Side-chain edits in a nanobody against a SnoaL-like protein

The starting design was a nanobody (VHH), modelled with one framework face and its complementarity-determining regions (CDRs) against a SnoaL-like domain-containing protein from Actinomycetes. All structures and effects on binding described here were computed by structure prediction, and none was measured in the laboratory.

Target sequence, possibly one domain of the protein: MSLTYQQQYVLDGLAGRAAILNLDARHNRLYSDGDLVGWITTFRHSGATYVRSGESFNDLRTAFDGGGGLRLVTVDHEIVVDGVDATQKCVALLLRDNQLQASGTFTDRLVYERGGWYFTSRALEWDHATRESALSV

Starting nanobody sequence: QVQLVESGGGLVQAGGSLRLSCAASGSSISNNIVGWYRQAPGKQRELVAAIFGGDGTYYADSVKGRFTISRDNAKNTVYLQMNSLKPGDTAVYYCNLLDFEKDIYDLYWGQGTQVTVSS

In silico complex, binder last:
């Protein structure tokens, strides 16, 4: 086996993208299932941050607002892998009873550690104009 | 090495109460996250309540106001007080412990305890 440096770099990037998409799927399922303990494991063990519509959460346990009939879906994942670091931007859709409650954007940083990818930051900005009253119920 | 033993399950009539215990050994509950889950036949396991450092708690909407999670650090034990029980609360209840203090997540599960609520 003799892959060139360029071939290996492309393969590592593709593998990283695939793993990160799987992490997104797991994050979204755990959020939708209301599984706070599981949801935390999609983030790096220490130093991870979460921002929602400008509010920063120092403790992921207090940031969790999943379950309760909500379903989180993400689409249009733009992922850039650079070695053990990655960034992602994607569209977030939040549904209840198959009705769109909110749409917005995640802006993410990720790290590869100990055989897996983890979020080091997620910043969610809801794009909906009536964010304050219609979406906070 | 790390072991979790649930106890306190049983048969109870609707409207009754039970107190579940999750006794941990090999790891401390005081700085880690302990969750209570339940799984009814044919359904996915669901998180019911969790307790984490700083005495923060989480409850699923279906049990808010009826269930209370607490801990006794001296006994290294987490409790789930279940009041106003309904037949829909019938399930095997599991505790888990997420070791939050290490550089990598270690997740441990108990064997479960059956709760049956008769109507």
């Amino acid at each position: 086996m003799s892959l060139t440096y360029q071939q290996q770099y492309v393969l590592d990037g593709l593998a990283g993208r695939a793993a990160i998409l799987n992490l997104d799927a797991r994050h979204n399922r755990l959020y939708s299932d209301g599984d706070l303990v599981g949801w935390i494991t999609t983030f790096r063990h220490s130093g991870a941050t979460y921002v929602r519509s400008g509010e920063s959460f120092n403790d992921l346990r207090t940031a969790f607002d999943g379950g309760g009939g909500l379903r989180l879906v993400t689409v249009d994942h733009e992922i850039v892998v650079d070695g053990v670091d990655a960034t992602q931007k994607c569209v977030a859709l939040l549904l209840r009873d198959n009705q769109l409650q909110a749409s917005g954007t995640f802006t993410d940083r990720l790290v590869y550690e100990r055989g897996g990818w983890y979020f080091t930051s997620r910043a969610l900005e809801w794009d909906h104009a009536t964010r304050e009253s219609a979406l906070s119920v | 090495q790390v072991q979790l033993v649930e106890s306190g399950g049983g048969l109870v009539q609707a409207g009754g109460s039970l107190r579940l215990s999750c006794a941990a050994s090999g790891s401390s509950i005081s700085n880690n996250i302990v969750g209570w889950y339940r799984q009814a036949p044919g359904k996915q396991r669901e998180l019911v309540a969790a307790i984490f450092g700083g005495d923060g708690t989480y409850y699923a909407d279906s049990v808010k106001g009826r269930f209370t999670i607490s801990r006794d650090n001296a006994k290294n034990t987490v409790y789930l007080q279940m009041n106003s029980l309904k037949p829909g609360d019938t399930a095997v209840y599991y505790c888990n412990l997420l070791d939050f203090e290490k550089d990598i997540y270690d997740l441990y599960w108990g064997q479960g305890t059956q709760v049956t609520v008769s109507s």

Residues are numbered sequentially along each chain, without an antibody numbering scheme. In the binder's framework, Y37 hydrogen-bonded to target D35, and L47 rested against target D35, L36 and V37. From CDR1, I33 met target V37 and R61. In CDR2, F52 lay against target L36 and R61, while Y58 touched target L36 and F64 and hydrogen-bonded to the backbone of G34.

CDR3 supplied the rest. Its L98 sat on the target's helical residues V37 and T41. Binder D103 formed a salt bridge with target R114, which binder I104 also touched. Binder Y105 nestled among target I40, T41, H45 and Y118, hydrogen-bonding to the backbone of I40 and F43. Each trial edited the best binder so far, called the reference, and was compared with it.

Trial 1 combined L98F with D103N and was predicted to weaken binding. In CDR3, phenylalanine at 98 still touched target T41 but no longer V37, and the neutral asparagine at 103 gave up the salt bridge, only grazing target R114 and Y118. The binder also shifted, parting its Y58 from target F64 and its Y105 from target I40. Either the added bulk or the lost charge could have been responsible, and the starting design remained the reference.

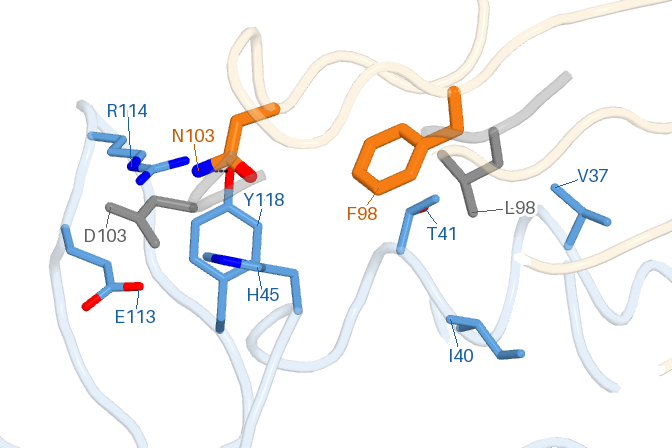
L98F and D103N are shown with target residues including V37, T41, R114 and Y118, with old side chains in gray, new ones in orange and the target's residues in blue. Only one of the repeated predictions is pictured each time, with dashes for its possible hydrogen bonds; the description keeps to bonds found in a majority of the models.

In trial 2, G53P in CDR2 and K102S in CDR3 were together predicted to weaken binding. Glycine 53 had brushed target R61, whereas proline made no lasting contact, and neither residue at 102 engaged the target steadily. Elsewhere, binder Y58 lost target F64, and binder Y105 lost its hydrogen bond to target I40. Proline restricts the backbone far more than glycine and may have reshaped CDR2, although its effect was not isolated. Both edits were dropped.

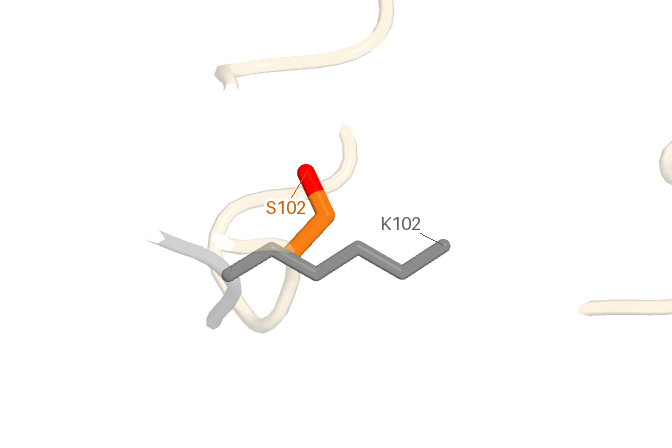
K102S is shown with the old binder laid onto the new pose and no target residue near enough to draw.

Trial 3 paired I33S in CDR1 with L98V in CDR3, which was predicted to weaken binding greatly. Both original side chains had touched target V37, with I33 also reaching target R61 and L98 target T41. The variant could not be placed reliably on the target, so its contacts were unknown. Shortening both side chains, and making one polar, plausibly removed too much nonpolar cover from V37. The reference stayed as it was.

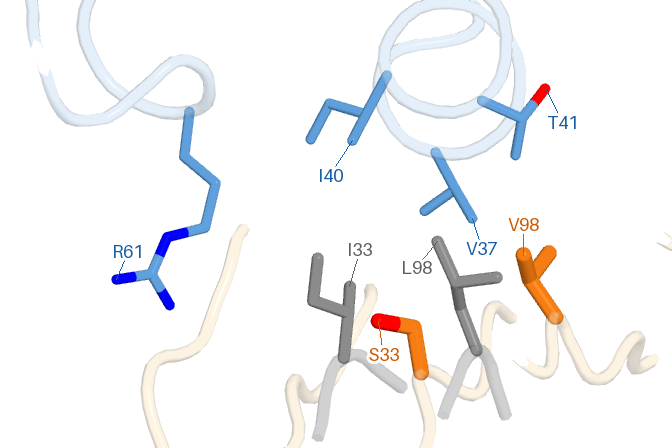
I33S and L98V are shown with target V37, I40, T41 and R61.

Trial 4 made the single edit Y58F in CDR2 and was predicted to strengthen binding. Removing the hydroxyl ended the hydrogen bond to the backbone of target G34, while the ring stayed against target L36 and F64. A polar group must shed water to enter an interface, and this hydrogen bond may not have repaid that cost beside such hydrophobic neighbours. F58 was carried into the new reference.

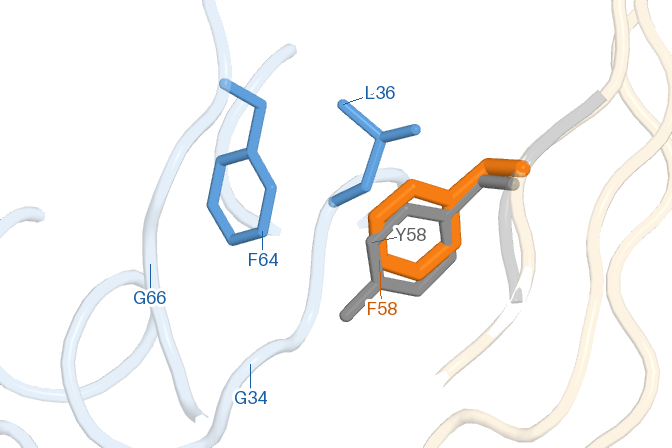
Y58F is shown with target G34, L36, F64 and G66.

The CDR3 edits of trial 5, Y105W and L107F, were predicted to strengthen binding. Tryptophan kept the tyrosine's contacts with target I40, T41 and H45, though not Y118, and its hydrogen bonds went to the backbone of T41 and F43 instead of I40 and F43. At 107, leucine had scarcely reached target V37, whereas phenylalanine lay against V37 and T41. The larger side chains probably covered this helix more fully, and both joined F58 in the reference.

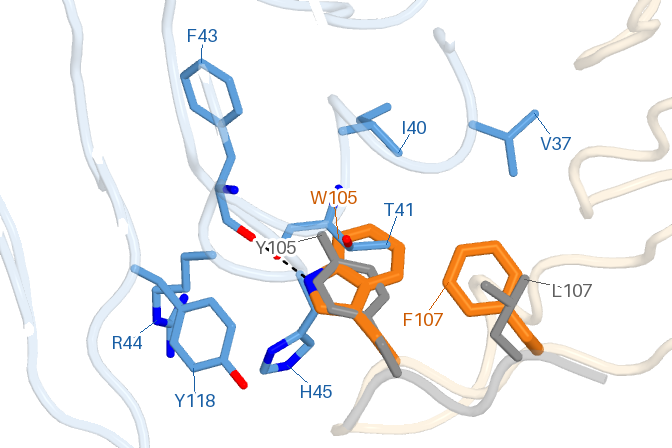
Y105W and L107F are shown with target residues including V37, I40, T41, F43 and H45.

Trial 6 introduced G56S in CDR2, an edit predicted to weaken binding. Neither glycine nor serine held a steady contact with the target. Elsewhere, binder I33 regained target V37 and binder F52 regained target L36, contacts that had lapsed since the start. The contacts therefore did not explain the result, though the loop may have needed a backbone shape that comes more easily to glycine. G56 was retained.

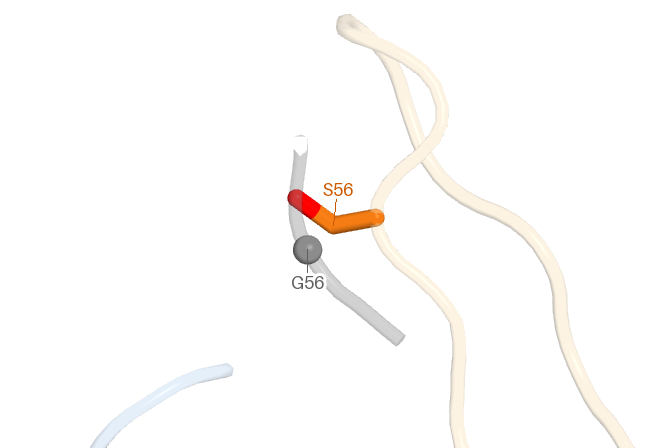
G56S is shown with no target residue close enough to be drawn.

In trial 7, F58M and F107L were predicted to weaken binding. Methionine at 58 reached target L36 and F64 just as phenylalanine had, although a flexible chain may fit them less snugly than a flat ring. Returning 107 to leucine lost target T41 and left only a glancing touch on V37. This agreed with a useful role for F107 without separating it from the edit at 58. The reference kept both phenylalanines.

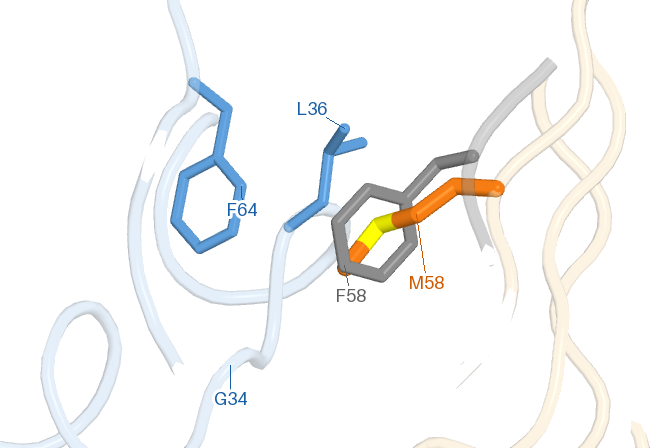
F58M is shown with target G34, L36 and F64.

Trial 8 brought together F58Y and W105R and was predicted to weaken binding sharply. In the reference, F58 lay on target L36 and F64, and W105 on target I40, T41 and H45, but the variant had no dependable placement to compare. Tyrosine at 58 had already fared worse than phenylalanine. Arginine probably added to the loss by putting a flexible, charged group where a broad ring had fitted. Neither edit was kept.

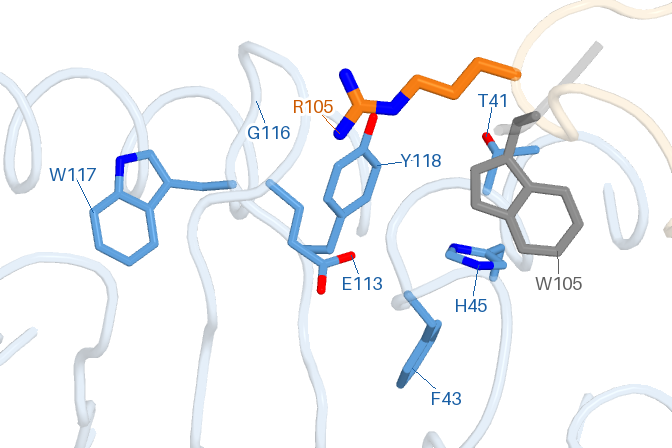
W105R is shown with the variant laid onto the earlier design's pose, near target residues including T41, F43, H45 and Y118.

For trial 9, the edits were I33M in CDR1 and F100N in CDR3, and they were predicted to strengthen binding. By this stage, binder I33 and F100 both leaned on target I40 and R61. Methionine instead met target L36 and V37, while asparagine lay against target H45 and hydrogen-bonded to its backbone. Binder F52 recovered target L36, and binder D103 lost its salt bridge to target R114. The pair seemed to match a flexible nonpolar chain to the hydrophobic patch and an amide to a loop backbone, though neither edit could be credited alone. Both entered the reference.

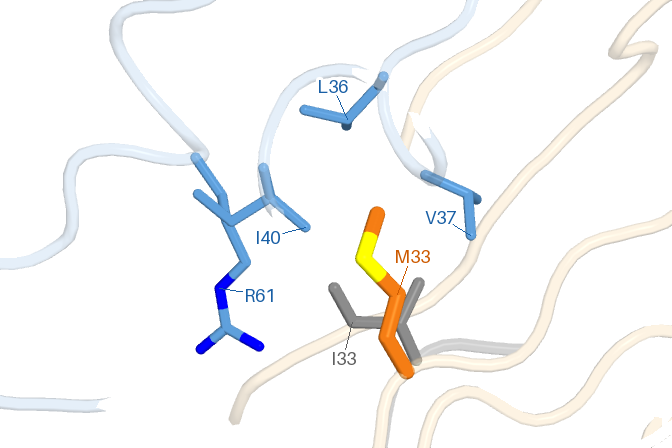
I33M is shown with target L36, V37, I40 and R61.

Trial 10, with F52K in CDR2 and K102D in CDR3, was predicted to weaken binding greatly. Binder F52 had spanned target L36, R61 and T62, whereas K102 had only skimmed target R114. No trustworthy arrangement emerged for the variant. Lysine at 52 would have removed an aromatic surface and brought positive charge near R61, a likely penalty, but the charge reversal at 102 could also have mattered. Both edits were discarded.

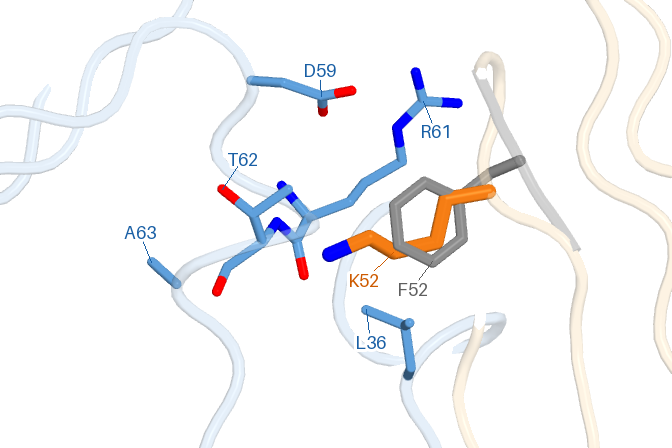
F52K is shown with the variant laid onto the earlier design's pose, near target L36, D59, R61, T62 and A63.

In trial 11, L98Y alone was predicted to weaken binding by a wide margin. Tyrosine touched target V37 and T41, as leucine had, but other contacts disappeared: binder M33 with target L36, binder Y37 with target V37, and binder F58 with target F64. The larger, more polar side chain may have kept the surrounding surfaces from closing, so that it held its own partners at its neighbours' expense. Leucine stayed in the reference.

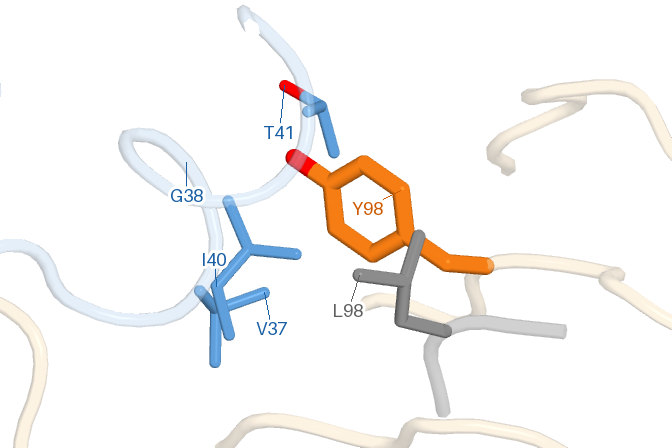
L98Y is shown with target V37, G38, I40 and T41.

Trial 12 coupled L98E to D103N and was predicted to weaken binding severely. Glutamate still lay on target V37 and T41, and residue 103 still touched target H45 and hydrogen-bonded to it through the binder's backbone. However, binder M33 moved from target L36 and V37 to I40, and binder Y37 lost target V37 as binder F52 gained it. Burying a carboxylate against valine seemed the likelier cost, although D103N was never tried alone. The reference was unchanged.

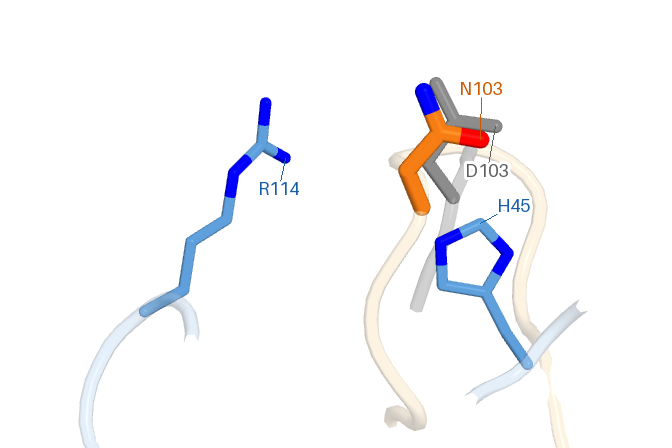
D103N is shown with target H45 and R114.

With G53L and F107L, trial 13 was predicted to weaken binding greatly. Residue 53 went from a faint contact with target R61 to a hydrogen bond made through its own backbone, but leucine at 107 again lost target T41 and hardly met V37. Binder M33 exchanged target L36 for I40, binder Y37 left target V37, and binder N100 lost its hydrogen bond to the backbone of target H45. The new bond apparently could not offset the missing ring, a less flexible CDR2, or both. Neither edit went forward.

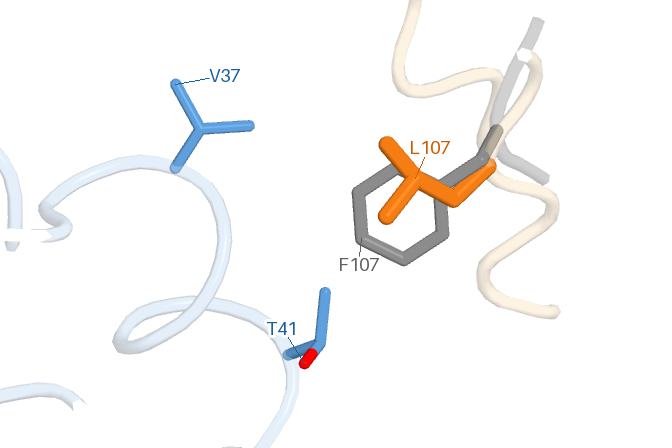
F107L is shown with target V37 and T41.

Trial 14 made the edits M33D and W105Y, which were predicted to weaken binding sharply. Aspartate traded methionine's nonpolar contacts with target L36 and V37 for a salt bridge to R61. Tyrosine hydrogen-bonded to the backbone of target I40, F43 and R44 and reached Y118, but lacked tryptophan's close fit against I40 and R44. The CDR3 hydrogen bonds around target H45 rearranged, binder D103 regained its salt bridge to target R114, and binder Y37 lost target V37. The added polar interactions appeared to be poor compensation for lost packing, and the reference stood.

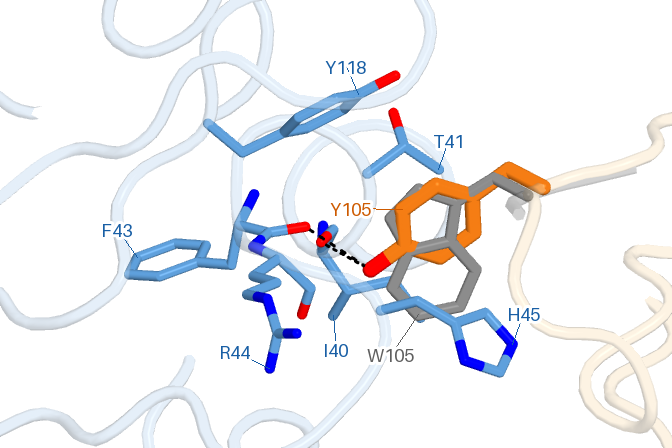
W105Y is shown with target I40, T41, F43, R44, H45 and Y118.

In trial 15, F58Y and I104P were predicted to weaken binding greatly. Tyrosine restored the hydrogen bond to target G34 while staying on L36 and F64, and proline in CDR3 touched target R114 as isoleucine had. Binder N100 and D103 lost their earlier hydrogen bonds to target H45, which now bonded to the backbone of binder N100 and K102. Binder D103 came close to the similarly charged target E113, and binder Y37 lost target V37. Proline may have distorted CDR3, compounding the cost of the hydroxyl at 58. Both edits were set aside.

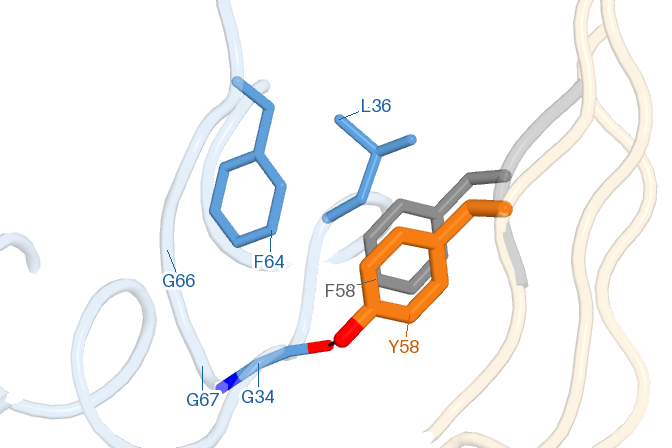
F58Y is shown with target G34, L36, F64, G66 and G67.

The best design overall came from trial 9 and carried I33M, Y58F, F100N, Y105W and L107F. Together these edits were predicted to strengthen binding greatly over the start, and the interface was modelled with confidence.

Final nanobody sequence: QVQLVESGGGLVQAGGSLRLSCAASGSSISNNMVGWYRQAPGKQRELVAAIFGGDGTFYADSVKGRFTISRDNAKNTVYLQMNSLKPGDTAVYYCNLLDNEKDIWDFYWGQGTQVTVSS

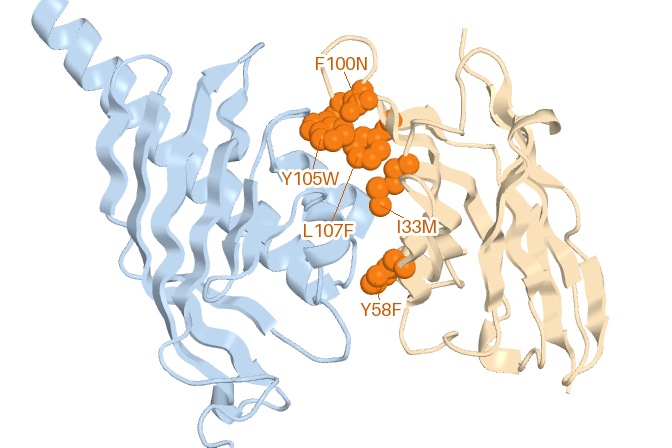
The whole final complex is shown with the target in pale blue, the binder in pale orange and the side chains that differ from the start as orange spheres.

For this target, the predictions favored close nonpolar cover of L36, V37 and T41. The binder supplied it with methionine at 33, leucine at 47 and 98, and phenylalanine at 52, 58 and 107, with F58 also reaching target F64. They favored tryptophan at binder position 105, spanning target I40, T41, R44 and H45 and bonding to the backbone of F43. Around these, binder Y37 hydrogen-bonded to target D35, binder N100 and the backbone of D103 engaged target H45, and binder I104 rested on target R114.

The predictions disfavored a hydroxyl on the binder's ring at 58, serine for glycine at 56, and every variant that replaced leucine at 98. With less certainty, because the edits came in pairs, they also disfavored charge at 33, 52 or 105, a smaller side chain at 107, proline at 104 and loss of glycine at 53. Overall, they favored a snug hydrophobic fit over extra hydrogen bonds or salt bridges gained at its expense.